Mutating a minibinder against a Spirochaetaceae DRTGG domain

The target is a DRTGG domain-containing protein from Spirochaetaceae.

Target sequence: MSKKTKRLLDLCNSLGLVTFGGSDEQMNAEIFHVMACDLMSDVLTVDHDGFLLITSLASDQVARTADIVGAAGIVLVNGKKPQPALQTLAGQLGIPLLGTDLPCYEFCLALGRVYSEPLQAET

Starting minibinder sequence: RLSIYVIRIIRILNSKVSDPEKREQLATILEWLQYLLERRPVSEDQMEAAARNILRYAGLPPEDQPELRELFMRWYRELQGN

All structures and effects described here are computed predictions rather than measurements, and real binding may differ.

The first design carries A50P, and predicted binding is weaker. Ala50, in the binder's third helix, rests against the target's Thr45, whereas the proline variant cannot be placed reliably. Proline lacks a backbone amide hydrogen and probably disturbs the helix where it meets the target.

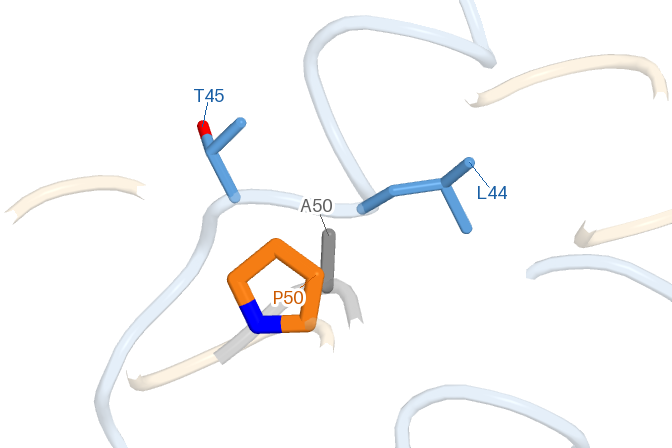
A50P beside target Leu44 and Thr45, with the old side chain in gray, the new one in orange and target residues in blue. The close-ups each come from a single predicted structure, whose polar contacts are dashed; the text counts only contacts that most of the models share.

Combining W32L, Q46S and N53V weakens the modelled interaction. In the working design, Trp32 lies against the target's Met40 and Gln61, Gln46 meets its Thr45, and Asn53 hydrogen-bonds to the backbone of its Leu44 and Val46 while touching Val69. Valine's side chain cannot form such bonds, but with the variant's position uncertain, no single mutation can be blamed.

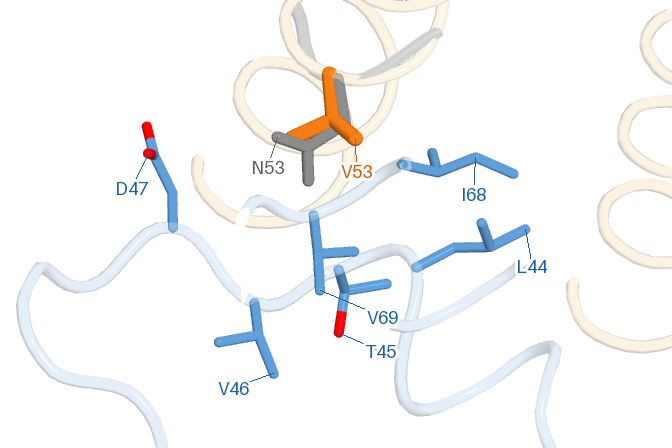
N53V, laid onto the earlier design's pose, with target Leu44 to Asp47, Ile68 and Val69.

With E21L, predicted affinity decreases. Glu21, in the binder's second helix, only grazes the target's Arg64, and the leucine variant has no dependable placement. Losing a negative charge near arginine may matter, though so faint a contact explains little.

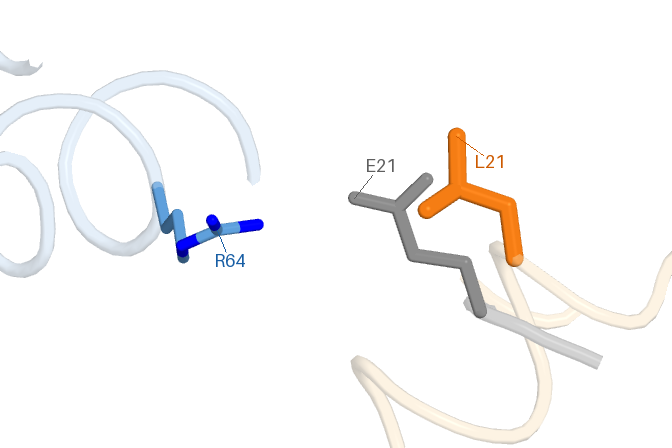
E21L near target Arg64.

Q25T leaves predicted binding about the same, and the working design keeps Gln25. This second-helix glutamine leans on the target's Arg64, while the shorter threonine just brushes Arg64 and Ile68. Close packing here seems dispensable in this background.

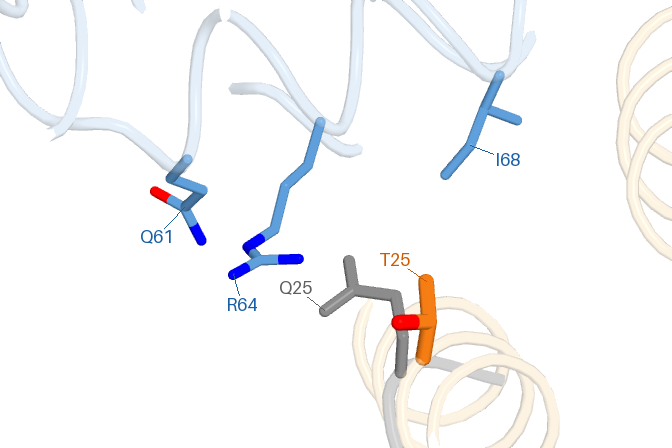
Q25T with target Gln61, Arg64 and Ile68.

The modelled interaction gets weaker with Y57M. Tyr57, in the binder's third helix, covers the target's Ile68, and with methionine the arrangement of the complex becomes uncertain. A flexible chain may be a poor substitute for a flat ring over this hydrophobic residue.

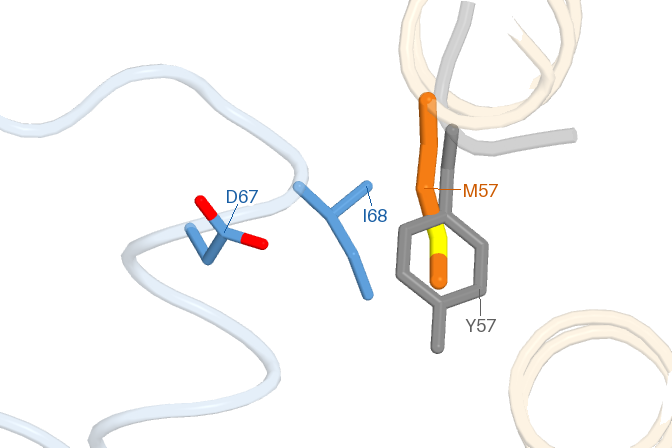
Y57M beside target Asp67 and Ile68.

For Q25K, predicted binding is weaker. The lysine variant finds no convincing position on the target. Since Gln25 lies against the target's Arg64, repulsion between positive charges is a plausible cause, one that neutral threonine would avoid.

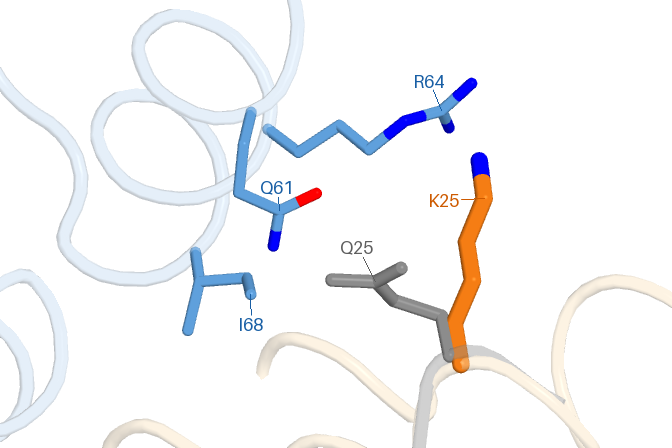
Q25K, laid onto the earlier design's pose, with target Gln61, Arg64 and Ile68.

The next design joins Q25E, R40I and N53H, and predicted affinity decreases. Glutamate might suit the target's Arg64, but isoleucine cannot keep the salt bridge from the binder's loop residue Arg40 to the target's Asp42. Histidine may also fit poorly where Asn53 bonds to the target backbone. The complex is too uncertain to separate these effects.

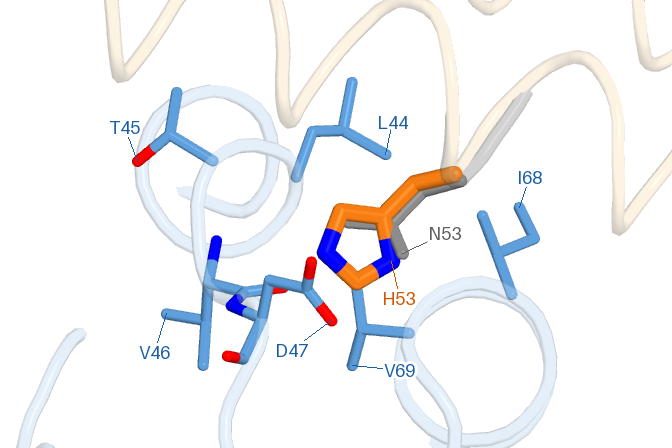
N53H, laid onto the earlier design's pose, with target Leu44 to Asp47, Ile68 and Val69.

W32K makes the modelled interaction weaker. The second-helix tryptophan sits against the target's Met40 and Gln61, while the lysine variant cannot be positioned with confidence. A charged group is probably costly to bury against this partly hydrophobic surface.

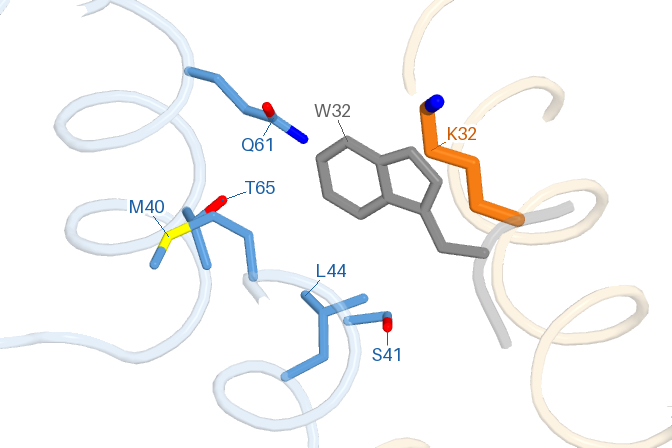
W32K among target Met40, Ser41, Leu44, Gln61 and Thr65.

With Y57W, predicted binding is stronger. Tryptophan keeps tyrosine's contact with the target's Ile68, and also lies against Asp67 and hydrogen-bonds to it. The larger ring, with its NH donor, appears to suit a spot where hydrophobic and acidic residues adjoin. Although the binder's Ile29 loses contact with the target's Leu44, this becomes the working design.

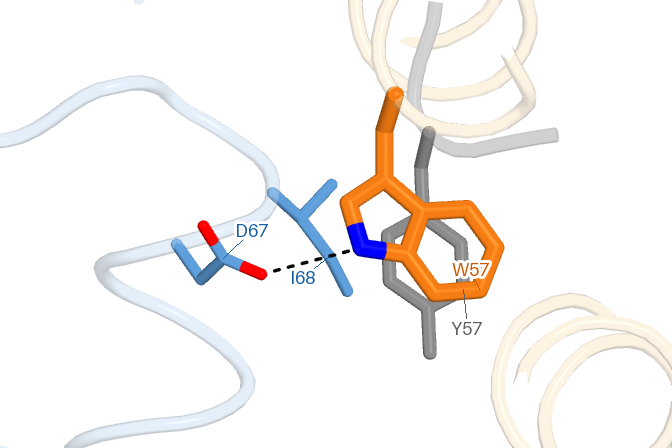
Y57W beside target Asp67 and Ile68.

Q25T is then tried in the Trp57 background, and predicted affinity decreases. Gln25 now only skims the target's Arg64, and threonine makes no lasting contact, while the binder's Ile29 regains the target's Leu44. These small shifts do not explain the result, but a mutation that is neutral in one background evidently need not be in another.

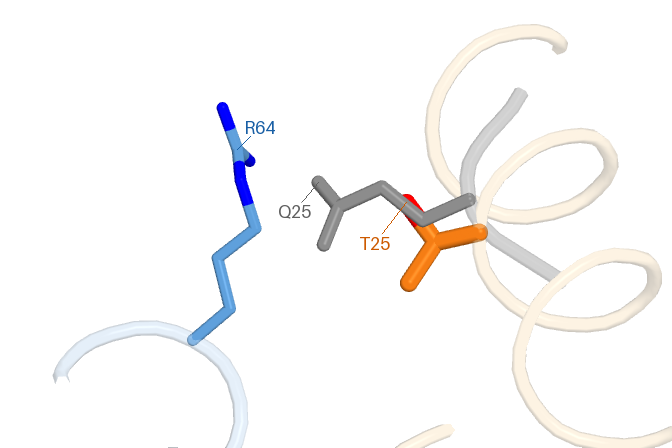
Q25T near target Arg64.

Introducing L36K weakens predicted binding. Leu36, in the binder's second helix, fits against the target's Ser41 and Asp42. Lysine keeps both contacts and adds a salt bridge to Asp42, and the binder's Ala49 reaches the target's Asp47. The ion pair may not repay the cost of removing water from lysine and losing leucine's shape.

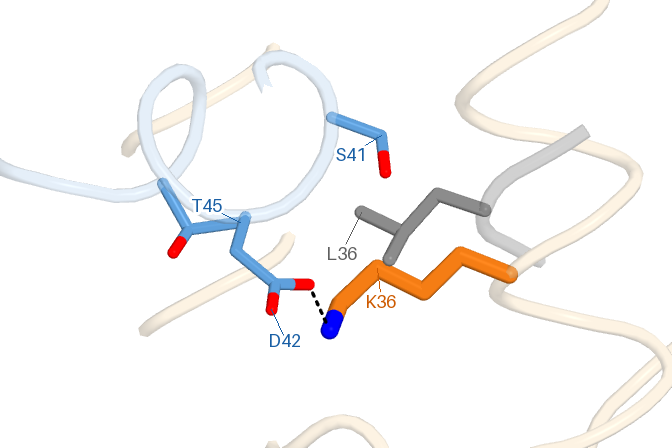
L36K with target Ser41, Asp42 and Thr45.

Together, Q25W, W32L and W57N make the modelled interaction far weaker. The variant has no reliable placement. It puts a bulky ring near the target's Arg64 and removes both the tryptophan against Leu44 and Gln61 and the one against Asp67 and Ile68. Losing so much aromatic surface may be responsible, although the mutations are not separated.

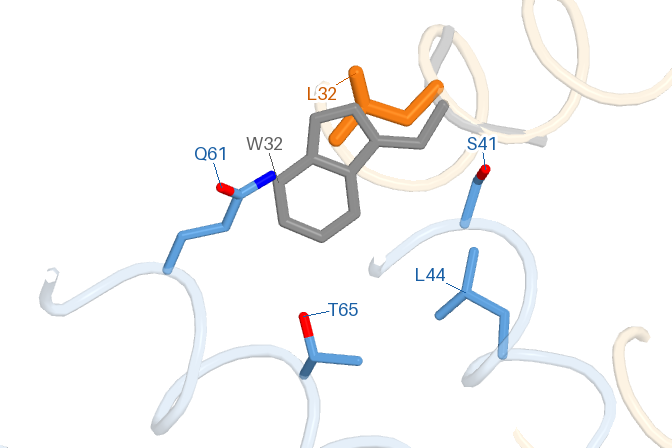
W32L, laid onto the earlier design's pose, with target Ser41, Leu44, Gln61 and Thr65.

Predicted affinity increases with Y35D, which is carried forward. Tyr35, in the second helix, hardly reaches the target's Ser41, and aspartate has no steady contact at all. However, the binder's Arg39 gains a hydrogen bond to Ser41 and a salt bridge to Asp42, and its Ala49 meets the target's Asp47. The benefit is probably indirect: removing the ring may make room for Arg39, or the aspartate, one helical turn away, may orient it.

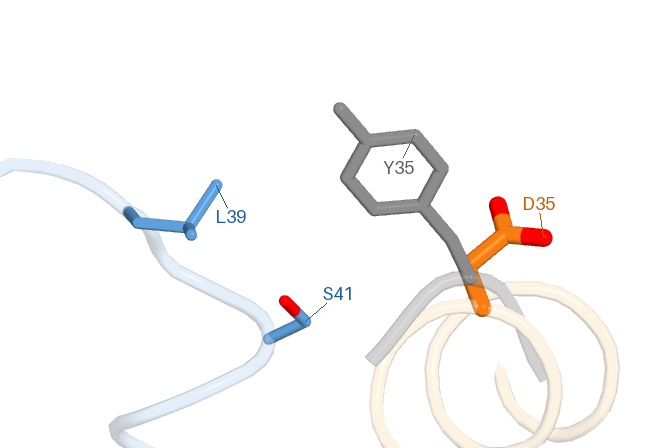
Y35D near target Leu39 and Ser41.

A design with L33K, R40L and R56I shows far weaker predicted binding. The binder's Arg40 and Arg56 lose their salt bridges to the target's Asp42 and Asp47, and Leu33 its light contact with Leu44. None of the replacements holds a contact, and the binder sits differently. Stripping charge partners from the aspartates while placing a charge near leucine could account for this jointly.

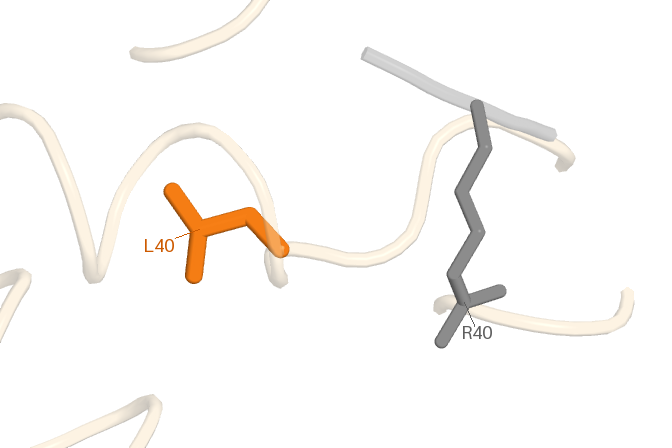
R40L, with the old binder laid onto the new pose and no target residue close enough to draw.

With E24A, I29V and W32M, the modelled interaction gets far stronger, and all three enter the working design. Position 24 has no steady target contact before or after, and Val29 touches the target's Ile68 as isoleucine did. Met32 settles against the target's Met40 and Leu44, where tryptophan met Leu44 and Gln61, while the binder's Ala49 loses its packing with Asp47. Flexible, nonpolar methionine may follow this hydrophobic patch more closely, but its share of the gain is not isolated.

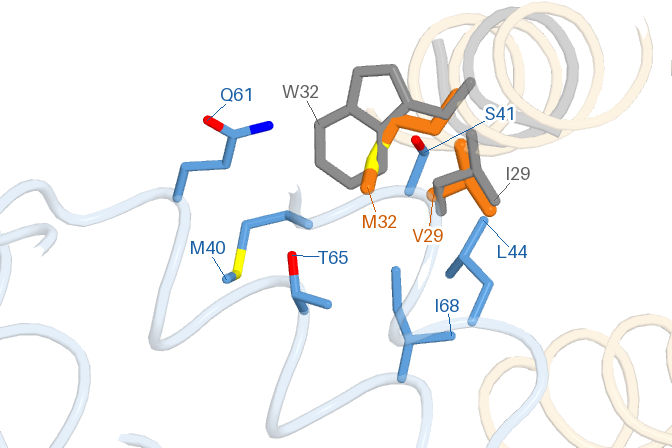
W32M and I29V with target Met40, Ser41, Leu44, Gln61, Thr65 and Ile68.

Predicted affinity decreases sharply with L33I, L36Y and A49K. Ile33 loosens leucine's hold on the target's Leu44, and Lys49 leans on Thr45, which alanine only brushed. Tyr36 leaves Asp42, keeps Ser41, and reaches Met40 and Gln61 while hydrogen-bonding to Thr65. The binder shifts: its Thr28 meets the target's Arg64, its Met32 trades Met40 and Leu44 for Gln61 and Arg64, and its Arg39 leaves the target's Leu39. The new contacts apparently fail to make up for the displaced hydrophobic packing.

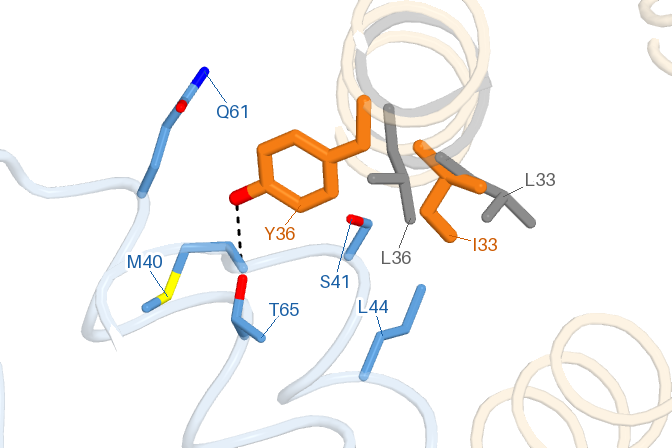
L36Y and L33I, with the old binder laid onto the new pose, among target Met40, Ser41, Leu44, Gln61 and Thr65.

For L36I alone, predicted binding is far weaker. Isoleucine retains the contacts with the target's Ser41 and Asp42 and adds Leu44, and the binder's Ala49 regains Asp47, so the contacts do not explain the loss. Branching next to the backbone may suit the helix or the local fit less well than leucine's shape does.

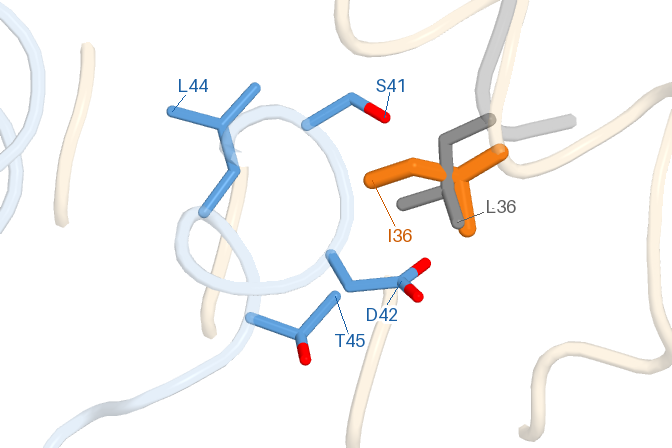
L36I with target Ser41, Asp42, Leu44 and Thr45.

The combination of L33M, R39A and R56I weakens the modelled interaction. Met33 scarcely reaches the target's Leu44, and Ala39 gives up arginine's contacts with Leu39, Ser41 and Asp42. The target's Asp47 loses its salt bridges to both Arg56 and the unmutated Arg52, although the binder's Ala49 moves against it. The lost charge pairing is a likely contributor, but no mutation is tested alone.

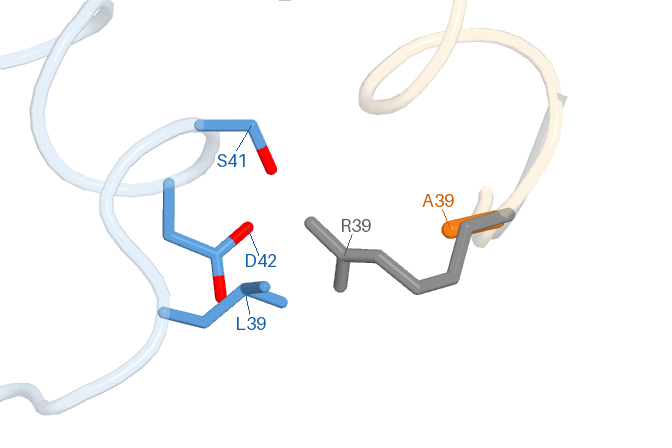
R39A beside target Leu39, Ser41 and Asp42.

The best design overall carries E24A, I29V, W32M, Y35D and Y57W. Its predicted binding is far stronger than that of the starting design, and its interface is modelled with confidence.

Final sequence: RLSIYVIRIIRILNSKVSDPEKRAQLATVLEMLQDLLERRPVSEDQMEAAARNILRWAGLPPEDQPELRELFMRWYRELQGN

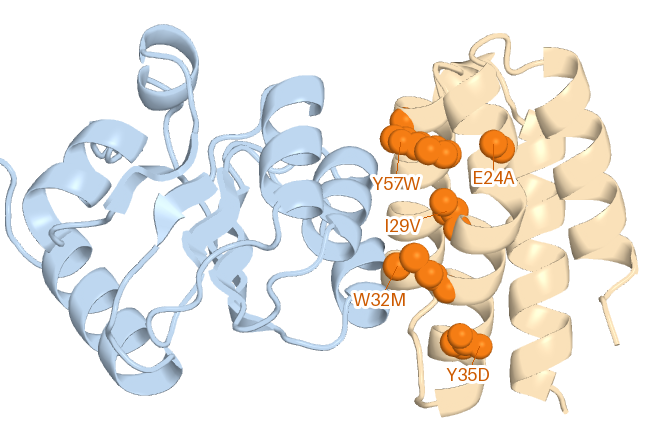
The whole final complex, with the target in pale blue, the binder in pale orange and side chains that differ from the start as orange spheres.

For this target, the predictions favor a binder that covers Met40, Leu44 and Ile68 with nonpolar side chains, here Val29, Met32 and Leu33. Position 57 is best served by tryptophan, which spans the target's Ile68 and Asp67 and donates a hydrogen bond. Position 36 prefers leucine against the target's Ser41 and Asp42, even over replacements that add contacts.

The favored polar arrangement has the binder's Arg39 and Arg40 facing the target's Asp42, and Arg52 and Arg56 facing Asp47, with aspartate at binder position 35 seemingly helping Arg39 engage. Asn53 bonds to the target backbone, while Gln46 and the small Ala50 meet the target's Thr45. Support for the arginines, Asn53 and Gln46 comes from their contacts and, except for Arg52, from combined mutations, so their individual importance is less certain.

The predictions disfavor proline at binder position 50, lysine at 25, 32 or 36, isoleucine at 36, leucine at 21, methionine at 57 and, once Trp57 is present, threonine at 25. They also weigh against combinations that remove the arginines or draw Met32 away from its hydrophobic patch.